# Shaping a minibinder for a YwqK family antitoxin

The target is a bacterial YwqK family antitoxin: MEINKVYGTLDGSWTKWYADGKKEEEGKYKGGIKVGTWSRFSMAGTIVEEWNYDTKGRNLYEITYYDNGTVKEYRVFFSKTIQEYNVDGSIKGDKIPFN

The starting binder has 75 residues: NIEGLSKEELEAMLEDIIEEPEFMVPMIRRSLRRLRSAPDAGSPVTQRNIRFLENFLREIQGYLRFFRAKLRAVQ

Predicted starting complex, target first:
Amino acid sequence: MEINKVYGTLDGSWTKWYADGKKEEEGKYKGGIKVGTWSRFSMAGTIVEEWNYDTKGRNLYEITYYDNGTVKEYRVFFSKTIQEYNVDGSIKGDKIPFN
Amino acid sequence: NIEGLSKEELEAMLEDIIEEPEFMVPMIRRSLRRLRSAPDAGSPVTQRNIRFLENFLREIQGYLRFFRAKLRAVQ
């Protein structure tokens, strides 16, 4: 039987777990607002995605990862751009605008 | 292009634009310190991610230099 657990408060560290006890997502709240780096993990325990918030809860940039742990893509919100990477770490094409 | 704004309006807008990349710089630096001090810092994957963060930091610092120069020109 798998058991999913969510630990944390509106102020301080927050963690969500897969049923097998591995972390699914973690980060911090301050005053009910997400702050700092939030990370999501695969069931295999590898980083999949992170969101990076300032102290006002603004999403500053996001990073997604390949299964091997290298960066796949990042988004920068103030410039509204995305950069993709090949699995070998080389740049994959030009920056892409987003809305 | 920020045409038609008063000096005061342009100054306030540039200060707002600068705020986000200013917060990003220390966040990226913390990520670099974490990776460089990690047990697997020598692995190919970690080295690729270090190079990514170094380039990313330079890019954000470039945005900062650009907008700070614009702000100084208005002030």
């Amino acid at each position: 039987m798998e058991i999913n657990k969510v630990y944390g408060t509106l102020d301080g560290s927050w963690t969500k777990w897969y049923a097998d006890g591995k972390k699914e997502e973690e980060g911090k709240y301050k005053g009910g607002i997400k702050v700092g780096t939030w990370s999501r993990f695969s069931m295999a325990g590898t980083i999949v995605e992170e969101w990076n918030y300032d102290t006002k809860g603004r999403n500053l940039y996001e990073i997604t990862y390949y299964d091997n742990g290298t960066v796949k893509e990042y988004r920068v919100f103030f410039s509204k751009t995305i950069q993709e990477y090949n699995v070998d770490g080389s740049i994959k094409g030009d920056k892409i605008p987003f809305n | 292009n920020i045409e038609g704004l008063s000096k005061e309006e342009l100054e306030a807008m540039l200060e707002d634009i600068i705020e986000e990349p200013e917060f990003m710089v220390p966040m990226i630096r913390r990520s670099l310190r974490r990776l460089r001090s990690a047990p697997d810092a020598g692995s190919p994957v970690t080295q690729r991610n270090i190079r990514f963060l170094e380039n990313f930091l330079r890019e954000i610092q470039g945005y900062l230099r650009f907008f700070r120069a614009k702000l100084r020109a208005v002030q």

The site spans target strands and neighboring loops. Its L60, Y61, I63, Y74, V76 and F78 offer nonpolar surface, while K56, R58 and K95 supply positive charge. Two binder helices lie against it. All structures here are computer models, and every outcome is predicted from them rather than measured.

Each trial alters the reference, the best design so far.

## 1. E20Q/F23A/R34K

In helix 1, E20 forms a salt bridge with target R58, F23 rests on target D54 and L60, and R34 has no steady partner. Is predicted binding stronger or weaker after these substitutions?

Stronger, so this becomes the reference. Q20 gives up the bridge but still lies against target R58, L60 and F78, A23 only grazes the surface, and K34 stays free. Binder D16 now pairs with R58, and binder F67 reaches F78. These gains may offset the losses, but no single substitution can be credited.

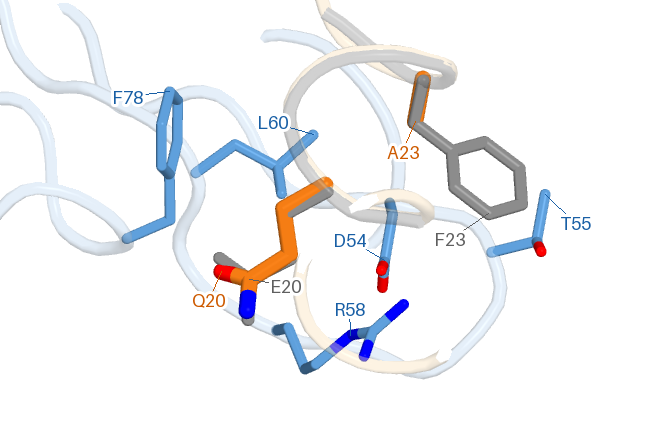
E20Q and F23A near target D54, R58, L60 and F78, with old side chains gray, new ones orange and target residues blue. Here and below, any dashes link polar atoms that lie close in one sampled model; the description keeps to bonds found in a majority of the models.

## 2. I28L/Y63H

Binder I28 skims target Y61, while Y63, in helix 2, touches target F78 and S79. Does predicted binding rise?

No, it stays flat. L28 sits closer against Y61, and H63 keeps only F78. The differences may be minor, or may cancel.

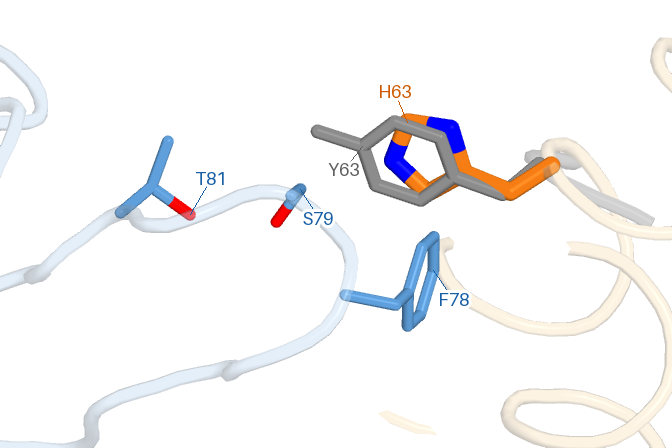
Y63H beside target F78, S79 and T81.

## 3. E19L/Y63Q

Binder E19 forms salt bridges with target K56 and R58, and Y63 is replaced again. Does this hurt predicted binding?

No, it is essentially unchanged. L19 finds no partner, while Q63 retains F78. Exposed salt bridges often add little, since water also satisfies the charges.

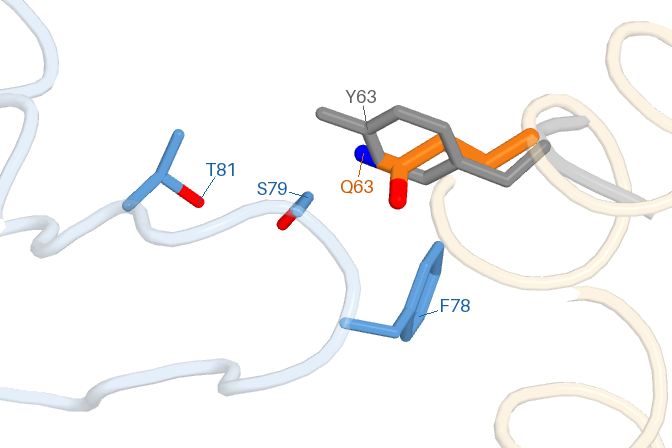
Y63Q beside target F78, S79 and T81.

## 4. M27Y/I28F/N49H

Binder M27 lies against target G36, N52 and Y61, with I28 alongside. In helix 2, N49 hydrogen-bonds to the target backbone at G69 and V71. Is the variant predicted to bind worse than the reference?

Yes, far worse, and the model cannot place it reliably. Three new rings may crowd the interface, and histidine may miss the amide's hydrogen bonds.

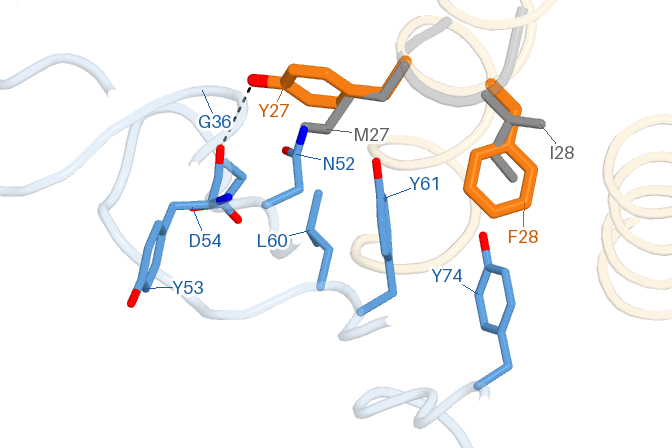
M27Y and I28F near target G36, N52, L60 and Y61.

## 5. V45A/I60K

In helix 2, V45 meets target G69 and T70, and I60 meets target F78. Should we expect stronger or weaker binding?

Far weaker, with no dependable docked arrangement. Alanine covers less surface, and lysine brings charge to a nonpolar contact. Either could be responsible.

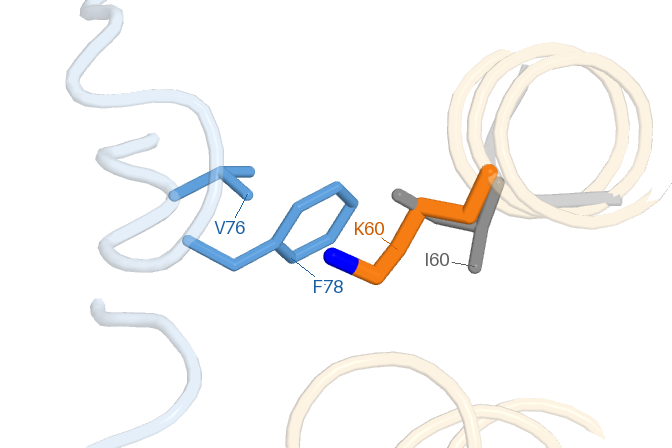
I60K, overlaid on the earlier design's pose, near target V76 and F78.

## 6. D16Q/N49S/E59D

Binder D16 pairs with target R58, and N49 holds the target backbone. E59 hydrogen-bonds to target Y74 and pairs with K95. Does computed binding rise?

No, it falls sharply. Q16 disengages, S49 merely brushes G69, and D59 keeps K95 but loses Y74. Binder F67 also leaves F78. The shorter side chains at 49 and 59 probably cannot reach their hydrogen-bond partners.

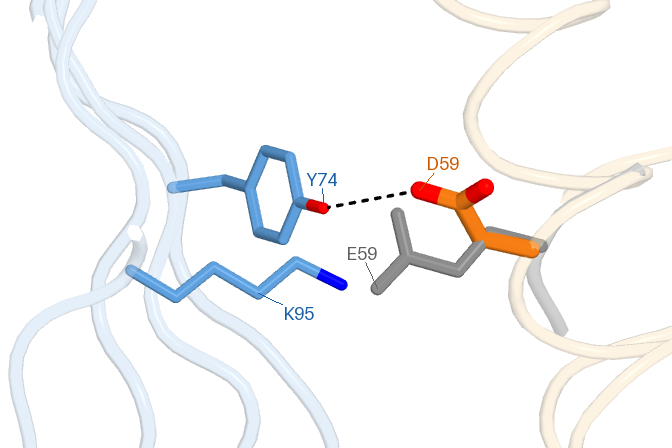
E59D with target Y74 and K95.

## 7. E19N/Y63N

Binder E19, paired with target K56 and R58, and Y63, against target F78 and S79, both become small amides. Does modelled binding suffer?

No, it hardly moves. N19 loses both bridges and N63 still touches F78, again suggesting that neither original side chain is essential.

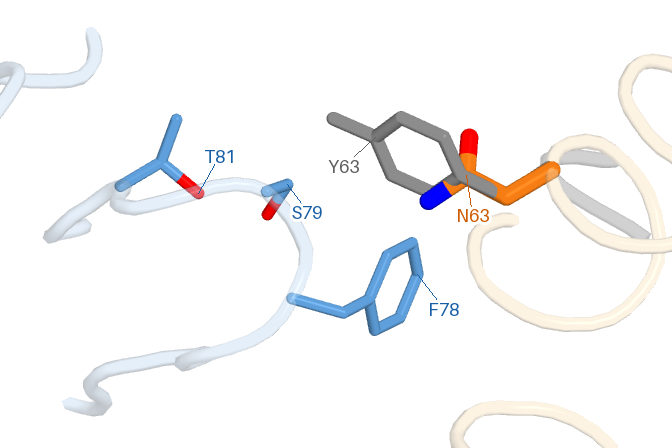
Y63N beside target F78, S79 and T81.

## 8. E19K/F56L/E59D

Binder F56 nestles among target Y61, Y74 and V76. It changes together with E19, the partner of target K56 and R58, and E59, the partner of Y74 and K95. Is this a worse binder in the model?

Yes, it is predicted to bind worse. K19 sits near the like-charged K56, L56 loses V76, D59 again loses Y74, and binder F67 leaves F78. Repulsion, reduced packing and the missing hydrogen bond could all contribute.

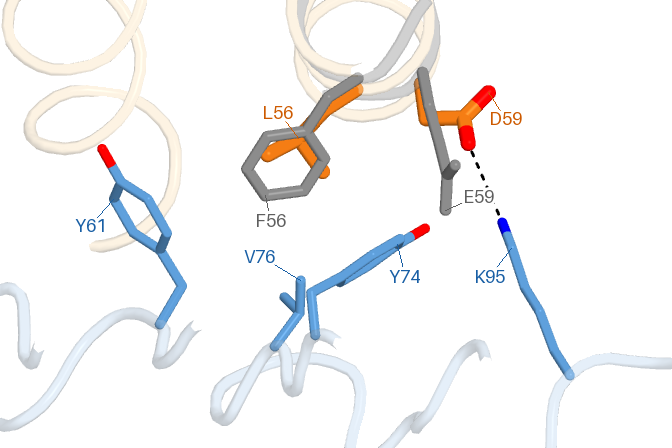
F56L and E59D with target Y61, Y74, V76 and K95.

## 9. R48M/F56I/I60L

Along helix 2, R48 lies on target T70 and D88, F56 on Y61, Y74 and V76, and I60 on F78. Which word fits predicted binding, stronger or weaker?

Neither; it is about equal. M48 and L60 preserve their contacts, but I56 retains only Y74. The binder's D16 salt bridge and E59 hydrogen bond also disappear, so losing that bond cannot alone explain the earlier drops. The contacts leave this tolerance unexplained.

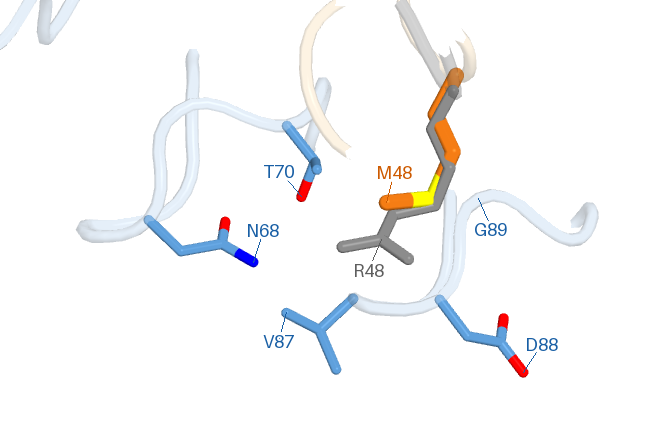
R48M near target T70, D88 and G89.

## 10. P21I/M27L

In helix 1, P21 touches target F78, and M27 touches target G36, N52 and Y61. Does expected binding rise?

Yes, it rises, and this becomes the reference. Both replacements keep those partners. Binder I17 now reaches F78 as I60 leaves it, I28 gains a backbone hydrogen bond with target Y61, and R30 approaches target K28. Removing proline may let the helix settle better, and leucine has less flexibility to lose than methionine, but their effects are not separated.

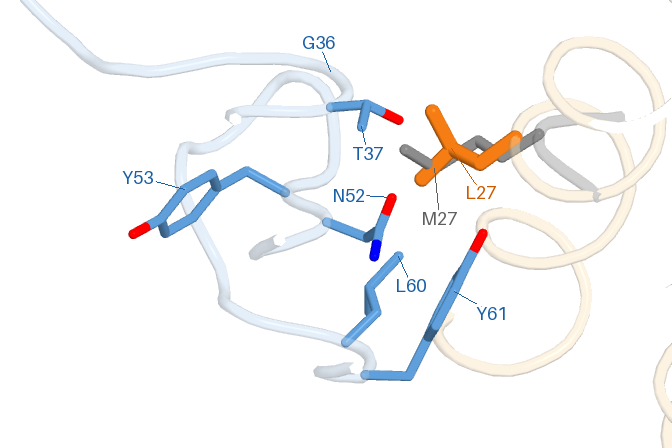
M27L among target G36, N52, L60 and Y61.

## 11. N1S/P44R

Neither the binder's terminal N1 nor P44, in helix 2, steadily touches the target. Does replacing them hurt predicted binding?

No, it is essentially unchanged. Both new residues also stay clear, which probably explains the indifference.

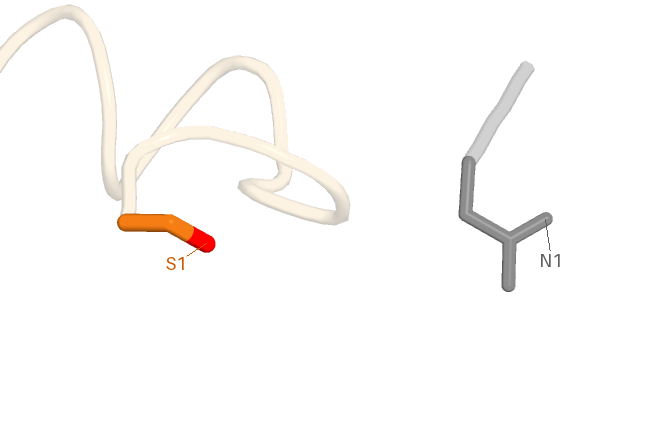
N1S, with the old binder overlaid on the new pose and no target residue near enough to draw.

## 12. V45A/Y63D

Binder V45 covers target G69 and T70. Y63 rests on target F78 and, in this reference, hydrogen-bonds to K95. Is binding predicted to be worse?

No, about the same. A45 only grazes target N68 and T70, and D63 keeps F78 without the hydrogen bond. Tolerance of V45A here points toward I60K as the trouble in trial 5, although the reference has since changed.

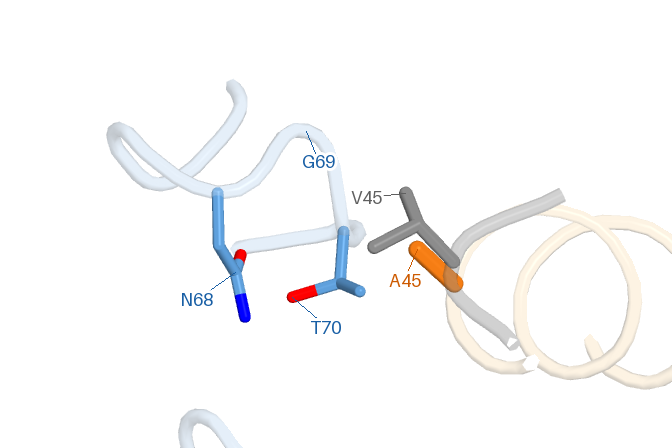
V45A near target N68, G69 and T70.

## 13. M13Y/P44R/R48I

Binder M13 and P44 lack steady partners. R48 lies along target T70, D88 and G89, hydrogen-bonding to the D88 backbone. Is computed binding stronger or weaker?

Neither. Y13 stays free, R44 brushes D88, and I48 keeps T70 and D88 without the hydrogen bond. Nonpolar contact appears sufficient at 48.

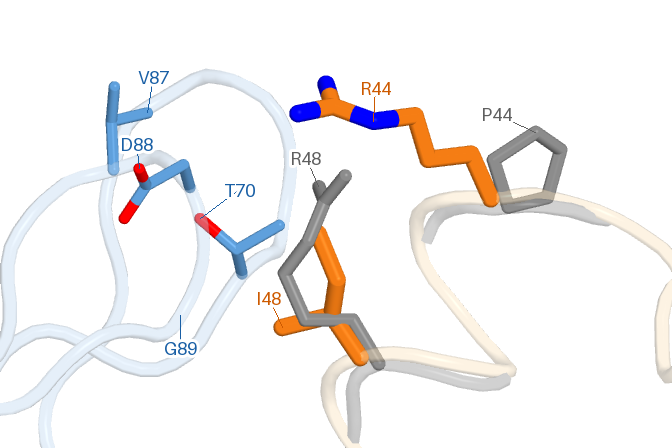
R48I and P44R near target T70, D88 and G89.

## 14. D16S/R48I

Binder D16 pairs with target R58, while R48 holds the target's D88 loop. Does predicted binding rise?

No, it stays level. S16 hydrogen-bonds to R58, perhaps standing in for the salt bridge, and I48 again touches T70 and D88.

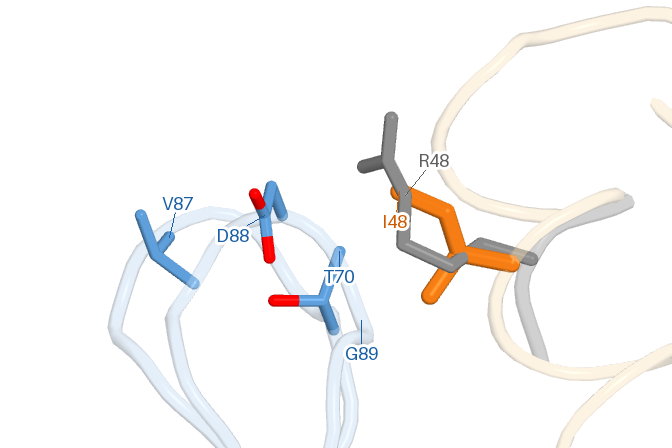
R48I near target T70, D88 and G89.

## 15. D16S/P26I

Binder D16, the partner of target R58, now changes with P26, a helix 1 residue without steady target contact. Does this harm modelled binding?

No, it holds steady. S16 again bonds to R58 and I26 stays free, though binder L27 loses target G36 and I28 loses its backbone bond. Removing a proline is apparently no general recipe for improvement.

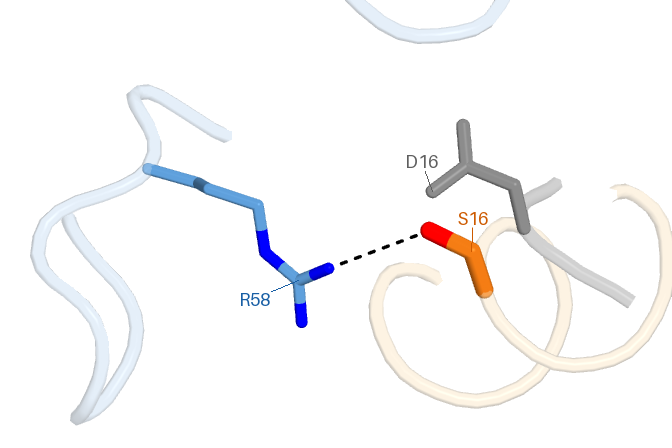
D16S with target R58.

## 16. R30Q/P44R

Binder R30 sits near target K28, positive beside positive, while P44 has no partner. Is the variant expected to bind worse?

No, about the same. Neither replacement makes steady contact. Removing the like-charge pairing brings no clear gain, suggesting that any repulsion is weak.

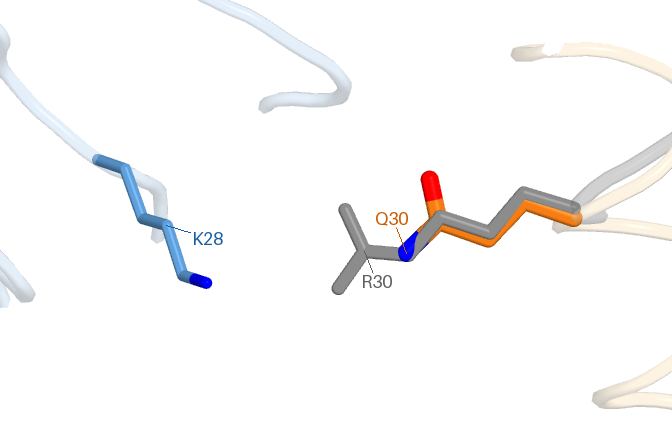
R30Q with target K28.

## 17. M24K/F52K

Binder M24 fits against target L60, Y61, V76 and F78, and F52 against target I63, V71, Y74 and Y85. Is predicted binding stronger or weaker?

Far weaker, and the model finds no trustworthy placement. Burying lysine in either nonpolar patch would strip water from its charge with little compensation, though we cannot divide the blame.

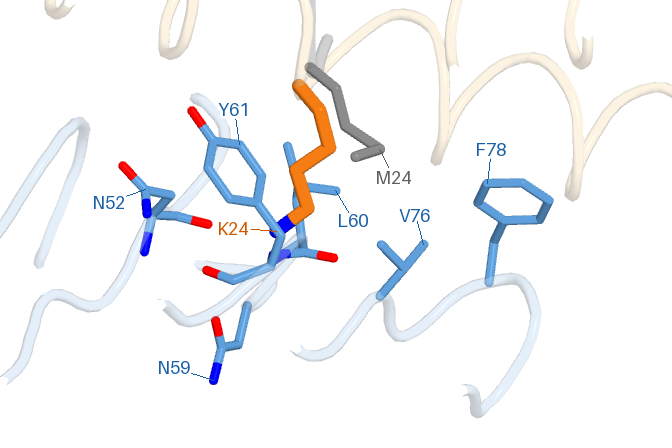
M24K, overlaid on the earlier design's pose, near target L60, Y61, V76 and F78.

## 18. P44R/R48I

Binder P44 is free, and R48 contacts target T70, D88 and G89. Does computed binding rise when the arginine moves one turn earlier?

No, it stays flat. As in trial 13, R44 skims D88 and I48 keeps T70 and D88, so this edge seems permissive.

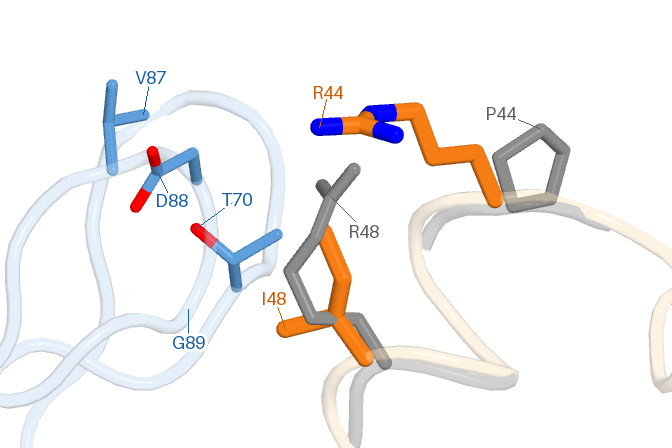
R48I and P44R near target T70, D88 and G89.

## 19. D16S/L32I

Binder D16 pairs with target R58, and L32, in helix 1, has no steady target contact. Does this pair of substitutions hurt predicted binding?

No, it is essentially unchanged. S16 now only brushes R58, I32 stays clear, and binder N49 loses its bond to target V71. Neither polar link appears indispensable.

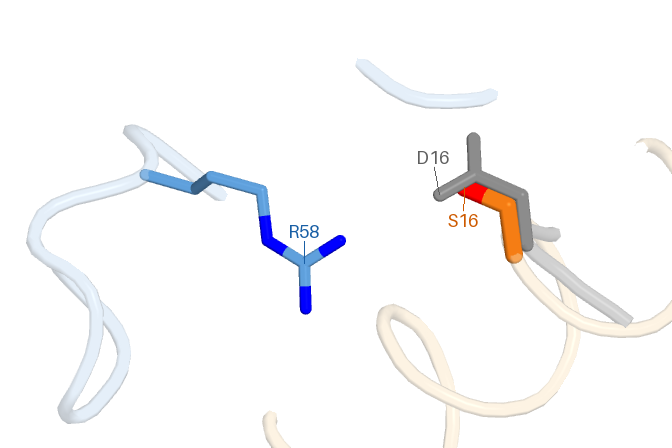
D16S with target R58.

## What this target wants

The best design comes from trial 10, carries E20Q/P21I/F23A/M27L/R34K, and is predicted to bind better than the start, with a confidently modelled interface: NIEGLSKEELEAMLEDIIEQIEAMVPLIRRSLRKLRSAPDAGSPVTQRNIRFLENFLREIQGYLRFFRAKLRAVQ

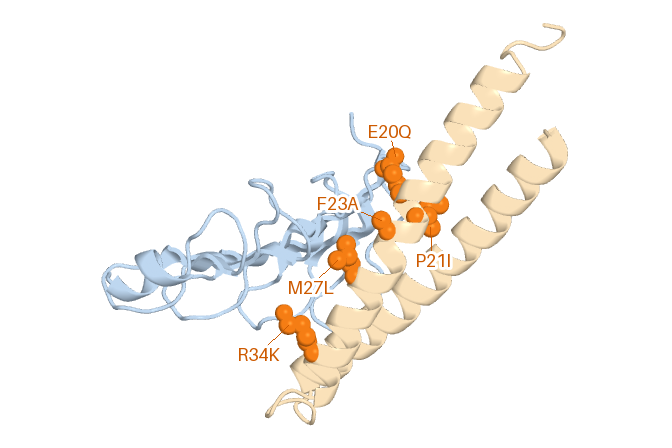
The final complex, with the target pale blue, the binder pale orange and side chains that differ from the start as orange spheres.

The predictions favor a nonpolar core, with binder M24 and F52 covering the target's hydrophobic strands. The best design adds L27 and I28 against target Y61, F56 among Y61, Y74 and V76, and I17, I21 and F67 around F78. Binder 56 and 60 tolerate other hydrophobic side chains in at least one combination.

Among polar residues, the predictions favor keeping binder N49 for the target backbone at G69 and V71, and E59 for Y74 and K95, although neither is tested alone. Binder 16, 19, 30, 44, 45, 48 and 63 allow more freedom, and individual salt bridges seem optional.

The changes to avoid, all judged in combinations, are lysine at binder 24, 52 or 60, added rings at 27, 28 and 49, shorter side chains at 49 and 59, and positive charge at 19 beside target K56.